# Reading a nanobody interface with an MbtH protein

The target is an MbtH protein from Streptomycetaceae: MTVEDTRWSVVINDEEQYSIWAAGRDVPVGWRIVRVDGVDVEGSREDCLAHIERVWTDMRPKSLRDRLARRAEAEARQSAARPSAS

The starting binder is a 122-residue nanobody: QVQLVESGGGSVQAGGSLRLSCAASGSSISYYNFGWYRQAPGKQRELVAAIAFGGNTNYADFVKGRFTISRDNAKNTVYLQMNSLKPEDTAVYYCKATTLILDSSGGAYDYWGQGTQVTVSS

The predicted pose of the binder on its target:
Amino acid sequence: MTVEDTRWSVVINDEEQYSIWAAGRDVPVGWRIVRVDGVDVEGSREDCLAHIERVWTDMRPKSLRDRLARRAEAEARQSAARPSAS
Amino acid sequence: QVQLVESGGGSVQAGGSLRLSCAASGSSISYYNFGWYRQAPGKQRELVAAIAFGGNTNYADFVKGRFTISRDNAKNTVYLQMNSLKPEDTAVYYCKATTLILDSSGGAYDYWGQGTQVTVSS
């Protein structure tokens, strides 16, 4: 039986990576509080981790995902620009 | 705070299989994301597979269904099953753990193992 749990917030960075952060302190540079319908996602540590488990399904950093997408688009453009086979 | 030891590497013929293990100590892995990375001589370290604390997985495109990452929280261990190995899979394989709990400096802490060599002969 415990006296208190720290209240936590779910935070996200520009790479779309998630973490939890103790509530009541300024969020570190590069991170922001996750909101759903304008409401901060916060609660017990367990509740915050459960939210992350539900929503974070692609753990690759956004910058990597974007680079891969740009490469695939460039390759498709090159293929479309060549009218002859093989 | 968490220490990682990779094992299961070795030499194998092309088409063979190996199972890598990443045994963690010092903390439960329940609230860590894990990744397997590899580095061949003269190349940059690259992600092979990742597994979230809740079990969701992601793979690099070059894996093409040949590898499977898994975790066993009760044994505090993460695995990489590697099938249909090719000579280009030859590299040192590293386990990485990243905590979900953001520290005061704004960084999630990454912890690395020392690596295990995988050598695939043609």

The site includes a target strand around I20, flanked by W8, W21 and W31, a helix bearing R45, L49 and E53, and the loop from W56 to R60. The nanobody starts with CDR3 along the strand, CDR1 against the helix, and CDR2 spanning helix and loop. Numbering runs sequentially along each chain and follows no antibody scheme.

All structures and outcomes here are computed predictions, and binding has not been measured. Each candidate is a mutant of the incumbent, the best design so far, and is compared with it.

## CDR2 and CDR3 across the site

The first candidate, I51→R/S104→W, is far inferior to the starting design by the score. Both original residues are peripheral: I51 in CDR2 only grazes target M59, and S104 in CDR3 brushes target W21 and R25. The mutant cannot be placed reliably on the target, so there are no new contacts to interpret. Position 51 usually points into a nanobody's core, where a charge would be costly, but either mutation could be responsible.

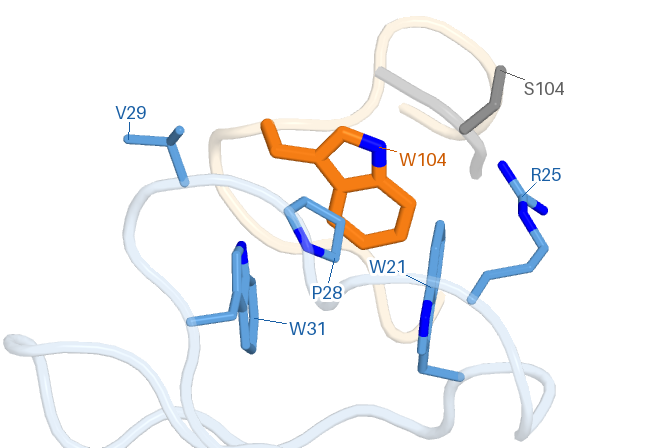
S104→W laid onto the earlier design's pose, with the old side chain gray, the new one orange, and target W21, R25, P28, V29 and W31 blue. The close-ups each come from a single predicted structure, whose polar contacts are dashed; the description keeps to bonds found in a majority of the models.

F53→Y/L102→G is expected to reduce affinity sharply. In the incumbent, F53 rests on target L49, I52 and E53, while L102 lies against target S19, W21 and W31 and pairs its backbone with I20. Again no dependable binding mode emerges. Glycine removes a hydrophobic side chain and loosens the backbone, a plausible cause, though the tyrosine's added hydroxyl may also contribute.

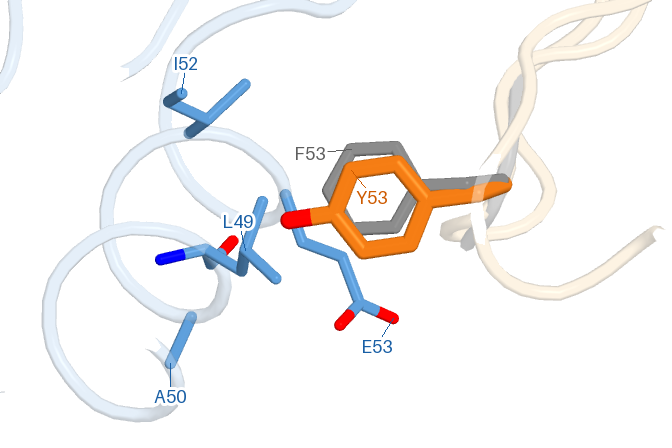
F53→Y laid onto the earlier design's pose, beside target L49, A50, I52 and E53.

A50→M in CDR2 is superior by the score and becomes the incumbent. Alanine hardly reaches target M59, whereas methionine packs against both M59 and R60, and the binder shifts its position. A long, flexible, nonpolar side chain probably fills space beside the target loop that a methyl group leaves empty.

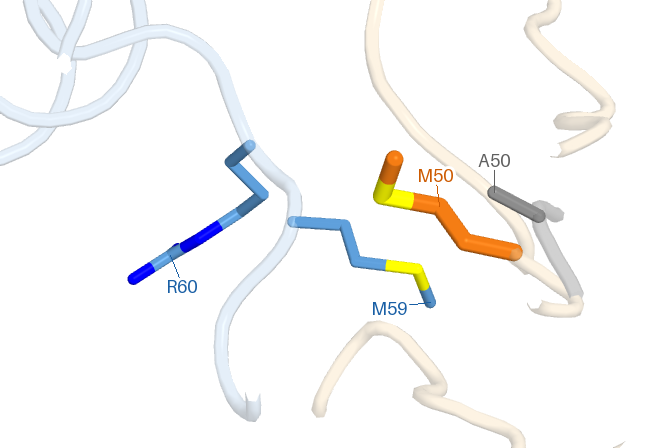
A50→M with target M59 and R60.

## Along the target helix

G54→Y leaves the score essentially unchanged. Glycine makes only glancing contact with target E53; tyrosine leans on it and hydrogen bonds to the backbone of target W56. Binder N56 also gains a bond to the backbone of target T57, but binder F53 loses its packing on E53. The gains and the loss may cancel, and the mutation is not kept.

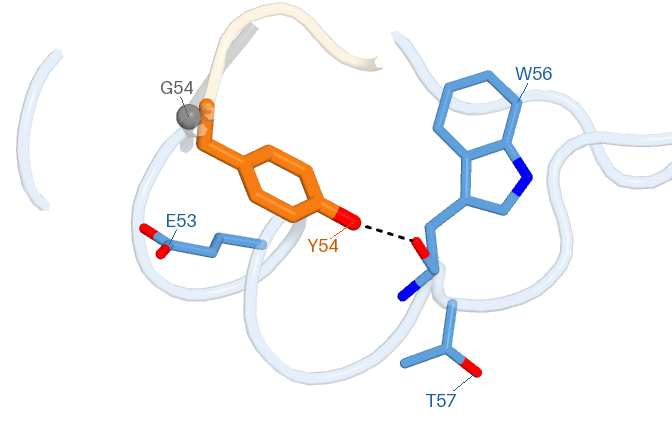
G54→Y with target E53, W56 and T57.

Y31→F/G54→S is also level with the incumbent, which stays. Phenylalanine in CDR1 covers target L49 as tyrosine does, suggesting that the ring matters more than its hydroxyl. Serine sits more firmly against target E53 than glycine, with no evident benefit.

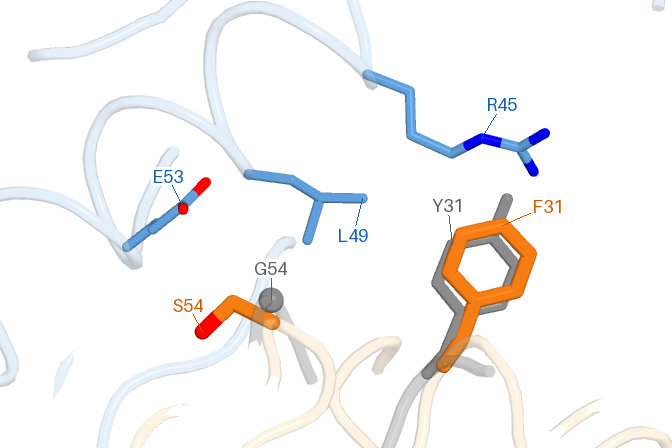
Y31→F/G54→S with target R45, L49 and E53.

With L100→Y/S104→R, predicted affinity falls steeply. The incumbent's L100 links two parts of the target, bonding backbone to backbone with I20 while its side chain meets L49 and I52. S104 at this stage touches target W21 and hydrogen bonds to R25. The candidate has no trustworthy placement. Tyrosine might crowd the helix, or arginine might repel R25, but this pair cannot separate the two ideas.

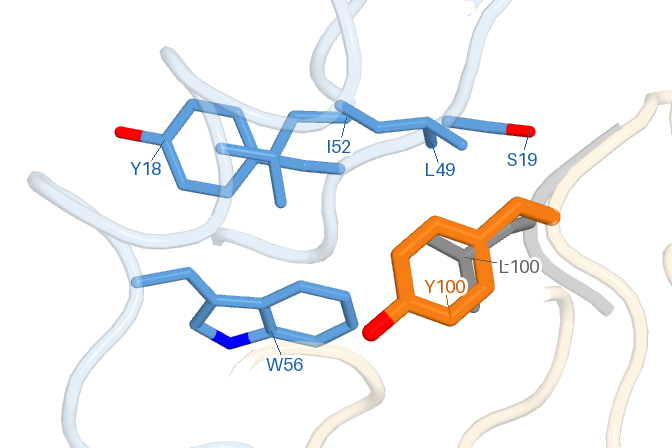
L100→Y with target Y18, S19, L49, I52 and W56.

A52→S/F53→H is expected to enhance affinity, and both mutations are carried forward. Serine keeps alanine's contact with target M59 and adds a hydrogen bond to target E53. Histidine gives up phenylalanine's contact with target I52, but still packs against L49 and E53, and now hydrogen bonds to the L49 backbone and to E53. Binder N56 gains a bond to E53 as well.

A carboxylate can accept hydrogen bonds from several directions, so surrounding it with donors is the likely advantage. The credit here belongs to the pair.

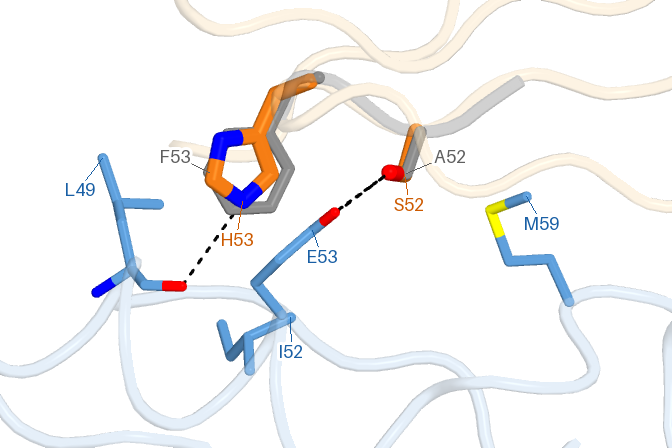
A52→S/F53→H with target L49, I52, E53 and M59.

Y31→R is inferior by the score. Tyrosine lies across target R45 and L49; arginine loses that packing and brings its positive charge near R45. A new contact between binder Y109 and target Q17 does not compensate. Given the earlier tolerance of phenylalanine, this position seems to prefer an uncharged ring.

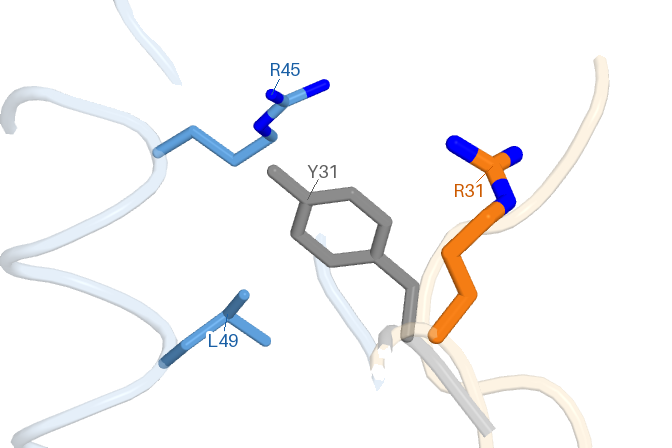
Y31→R with target R45 and L49.

## The tryptophan patch and the CDR2 turn

L102→N/G107→P makes no appreciable difference to the score and is set aside. Leucine covers target S19, W21, P28 and W31. Asparagine retains only W21 among these and hydrogen bonds to the backbone of target I20. Proline, replacing a glycine with no lasting contact, settles on target V11, W21, P28 and W31 and bonds through its backbone to S19. Binder L100 also gains a backbone bond to S19, and binder A108 reaches W31. The proline may be supplying the hydrophobic cover that position 102 gives up.

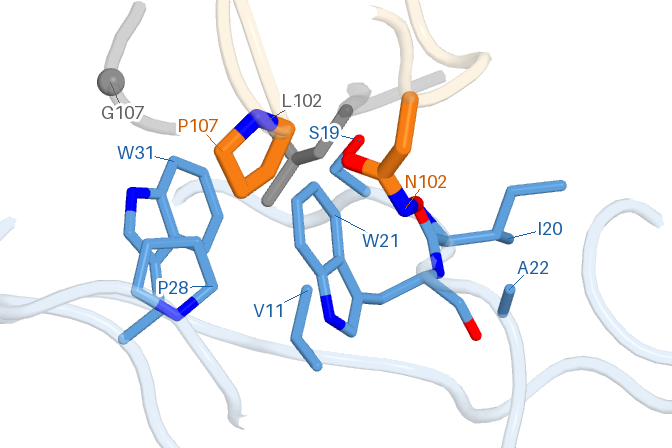
L102→N/G107→P with target V11, S19, I20, W21, A22, P28 and W31.

G54→R is expected to reduce affinity. Arginine packs against target E53, which glycine only skims, but forms no salt bridge. CDR3 gains contacts with target Q17, S19 and W21, while binder Y31 leaves target R45 and binder H53 loses its bond to the L49 backbone. Since tyrosine and serine are tolerated here in earlier candidates, the likelier problem is that arginine disturbs its neighbours, rather than that glycine is required.

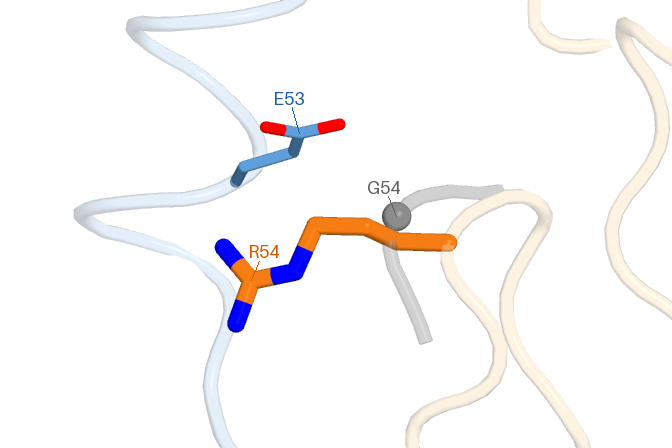
G54→R with target E53.

I101→V scores on a par with the incumbent, and isoleucine stays. The shorter valine preserves packing on target W8 and I20 but no longer reaches R45. That outer contact apparently adds little, and either branched hydrophobic residue serves.

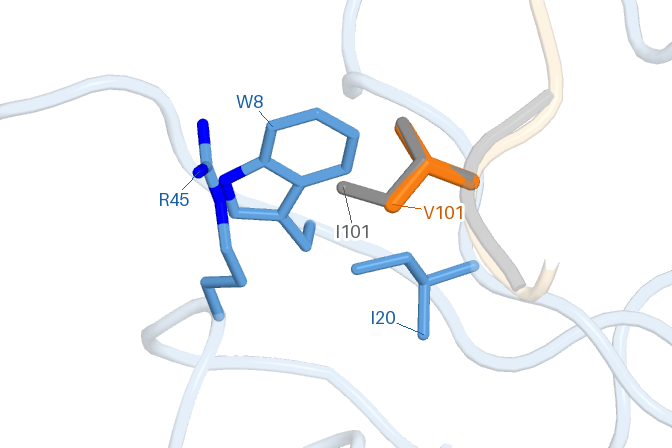
I101→V with target W8, I20 and R45.

G55→H/A108→E is superior by the score and takes over as incumbent. Where glycine scarcely meets target E53, histidine packs against it and hydrogen bonds to it through both backbone and side chain. Binder N56 also comes to rest on target T57. Position 108 has no persistent target contact as either alanine or glutamate. The contacts therefore point to H55, although an indirect effect of E108 cannot be excluded.

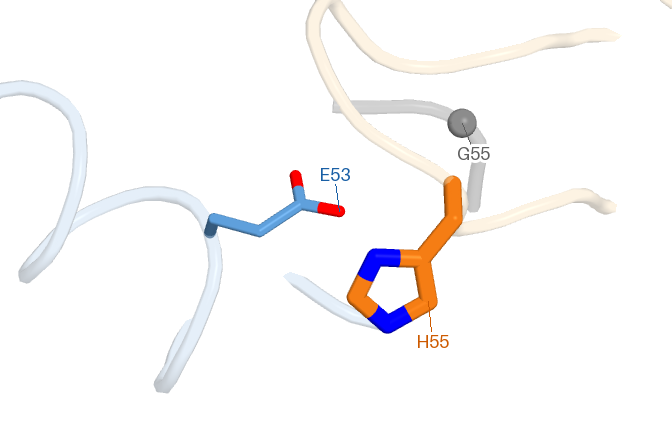
G55→H with target E53.

## The target loop and the strand pairing

M50→Y is expected to reduce affinity greatly. Tyrosine keeps methionine's contact with target M59 but loses R60. The effect spreads through CDR2: H53 loses its bond to the backbone of target L49, and H55 and N56 lose their backbone bonds to target E53. Alanine seems too short for this position, and a rigid ring perhaps too bulky to let the rest of CDR2 settle.

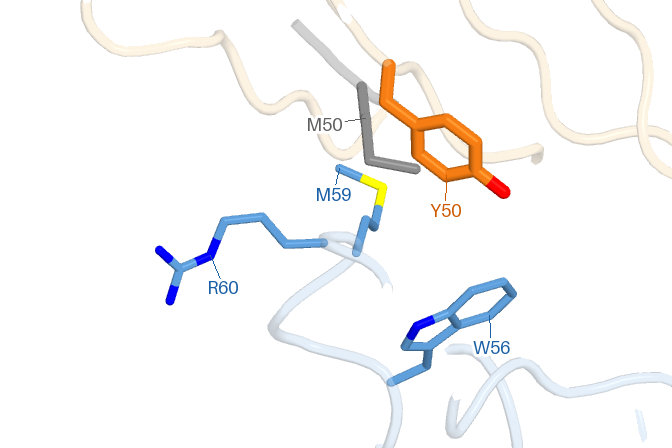
M50→Y with target W56, M59 and R60.

By the score, L100→F/L102→P is inferior to the incumbent. Phenylalanine retains leucine's backbone bond to target I20 and its contact with L49, adding S19 and I52. Binder Y31 gains a hydrogen bond to target E46. Proline still covers target W21, P28 and W31, and adds S19, but the backbone bond from position 102 to I20 disappears. Proline has no amide hydrogen to donate, so weakened strand pairing is a reasonable explanation, though the phenylalanine may share the blame.

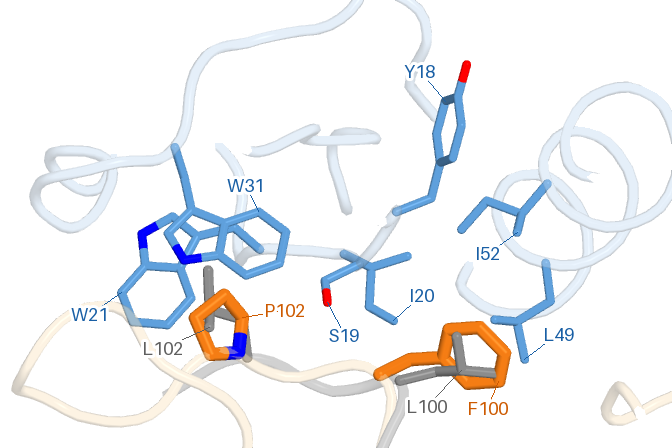
L100→F/L102→P with target Y18, S19, I20, W21, W31, L49 and I52.

L100→Q/L102→F brings a large drop in predicted affinity. Local contacts do not explain it. Both positions keep their backbone bonds to target I20, glutamine adds bonds to Y18 and S19 and packing on I52, and phenylalanine extends leucine's footprint to V11 and S19.

The losses appear in CDR2, where H53 releases the backbone of target L49, and H55 and N56 lose their backbone bonds to target E53. Binder H53 engages E53 instead, and binder N58 touches target M59. Reshaping CDR3 may thus pull CDR2 out of its preferred position.

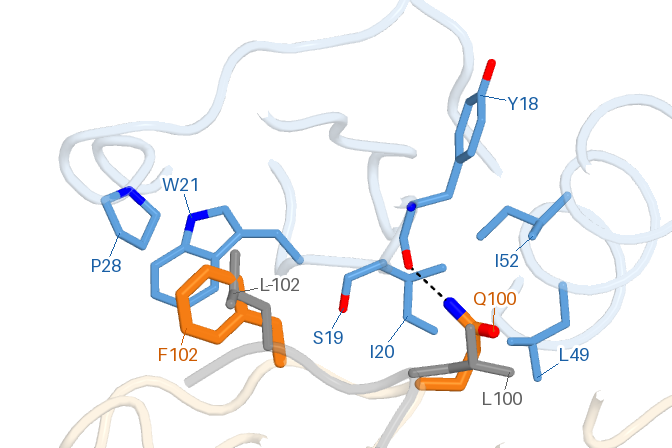
L100→Q/L102→F with target Y18, S19, I20, W21, P28, L49 and I52.

## Around target E53 and R25

The reversion H53→F is inferior by the score. Phenylalanine packs against target L49 and E53 but cannot make histidine's hydrogen bond to the L49 backbone. Binder H55 and N56 lose their backbone bonds to E53, and N56 lifts off target T57. Because binder S52 remains, this candidate isolates the histidine's value in the incumbent: its polar ring probably helps position the whole turn.

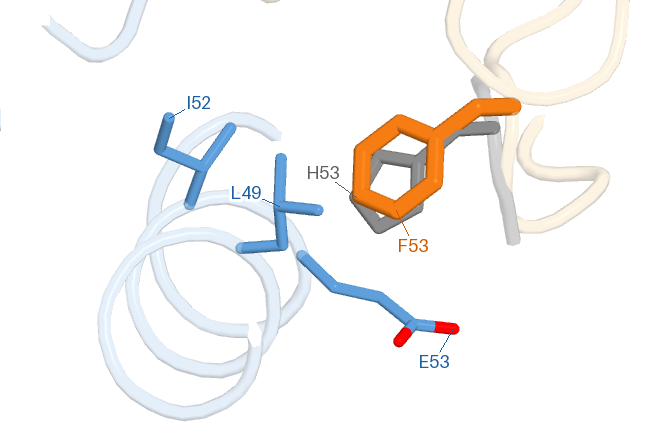
H53→F with target L49, I52 and E53.

S104→R alone leaves expected affinity about where it is and is not adopted. Serine rests on target W21, whereas arginine only brushes it, so that contact seems dispensable. This also suggests that L100→Y is the damaging half of the earlier L100→Y/S104→R pair, although the surrounding design has since changed.

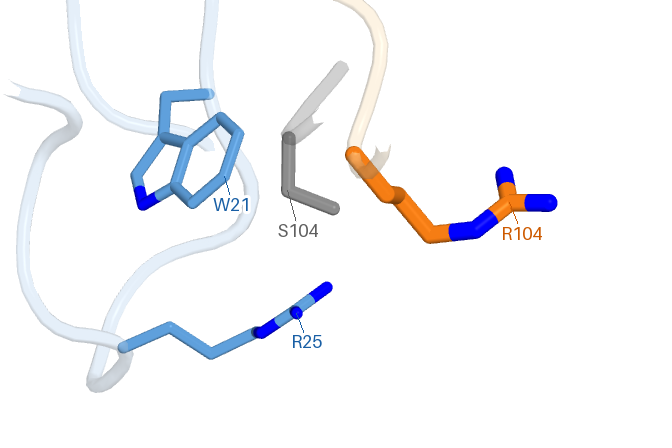
S104→R with target W21 and R25.

N56→Y/S104→D proves far inferior by the score. Aspartate stays on target W21 and forms a salt bridge with R25. Tyrosine retains the backbone bond to target E53 and the contact with T57, but loses asparagine's other bonds to the E53 side chain and backbone. Binder N58 also leaves target D58, while binder N33 gains contact with M59. The thinner network around E53 is the likely cost, though the mutations are not separated, and the salt bridge does not rescue the pair.

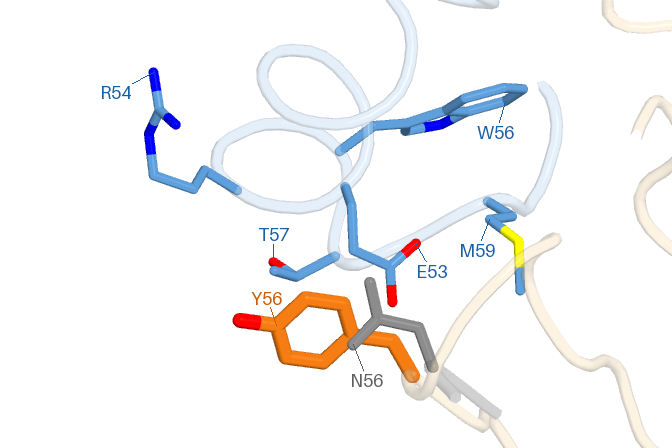
N56→Y with target E53, R54, W56, T57 and M59.

## The whole interface

The best design is the G55→H/A108→E candidate, which also carries A50→M/A52→S/F53→H. It is far superior to the start by the score, and its interface is predicted with confidence.

Its sequence is: QVQLVESGGGSVQAGGSLRLSCAASGSSISYYNFGWYRQAPGKQRELVAMISHGHNTNYADFVKGRFTISRDNAKNTVYLQMNSLKPEDTAVYYCKATTLILDSSGGEYDYWGQGTQVTVSS

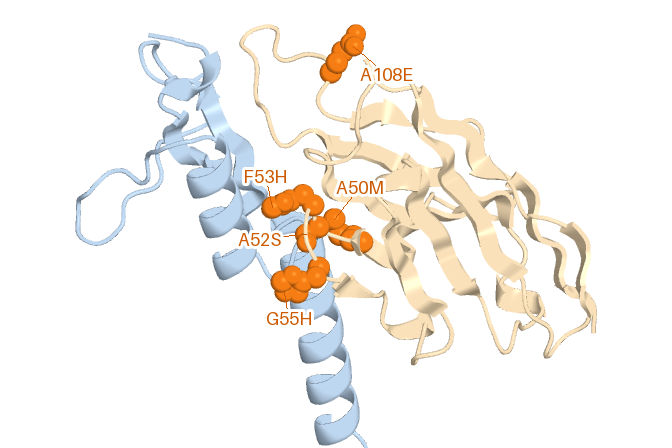
The final complex, with the target pale blue, the binder pale orange, and side chains that differ from the start as orange spheres.

The predictions favor a binder that meets the target helix with compact polar side chains. Binder S52, H55 and N56 hydrogen bond to target E53, and H53 to the backbone of target L49. At the target loop, they favor a flexible methionine at binder position 50 against M59 and R60, with binder N58 bonding to the loop's backbone.

The favored CDR3 is hydrophobic and pairs its backbone with target I20 through L100 and L102. It places isoleucine or valine at 101 against target W8 and keeps target W21, P28 and W31 covered. In CDR1, an uncharged aromatic at 31 suits target L49, while binder positions 54 and 104 allow some variation.

The predictions disfavor arginine at binder position 31 or 54, tyrosine at 50 and phenylalanine at 53. Paired mutations also argue, less directly, against replacing L100 or N56, putting arginine at 51, or putting glycine or proline at 102. Added contacts elsewhere are not expected to pay for disrupting the hydrogen bonds between CDR2 and the target helix.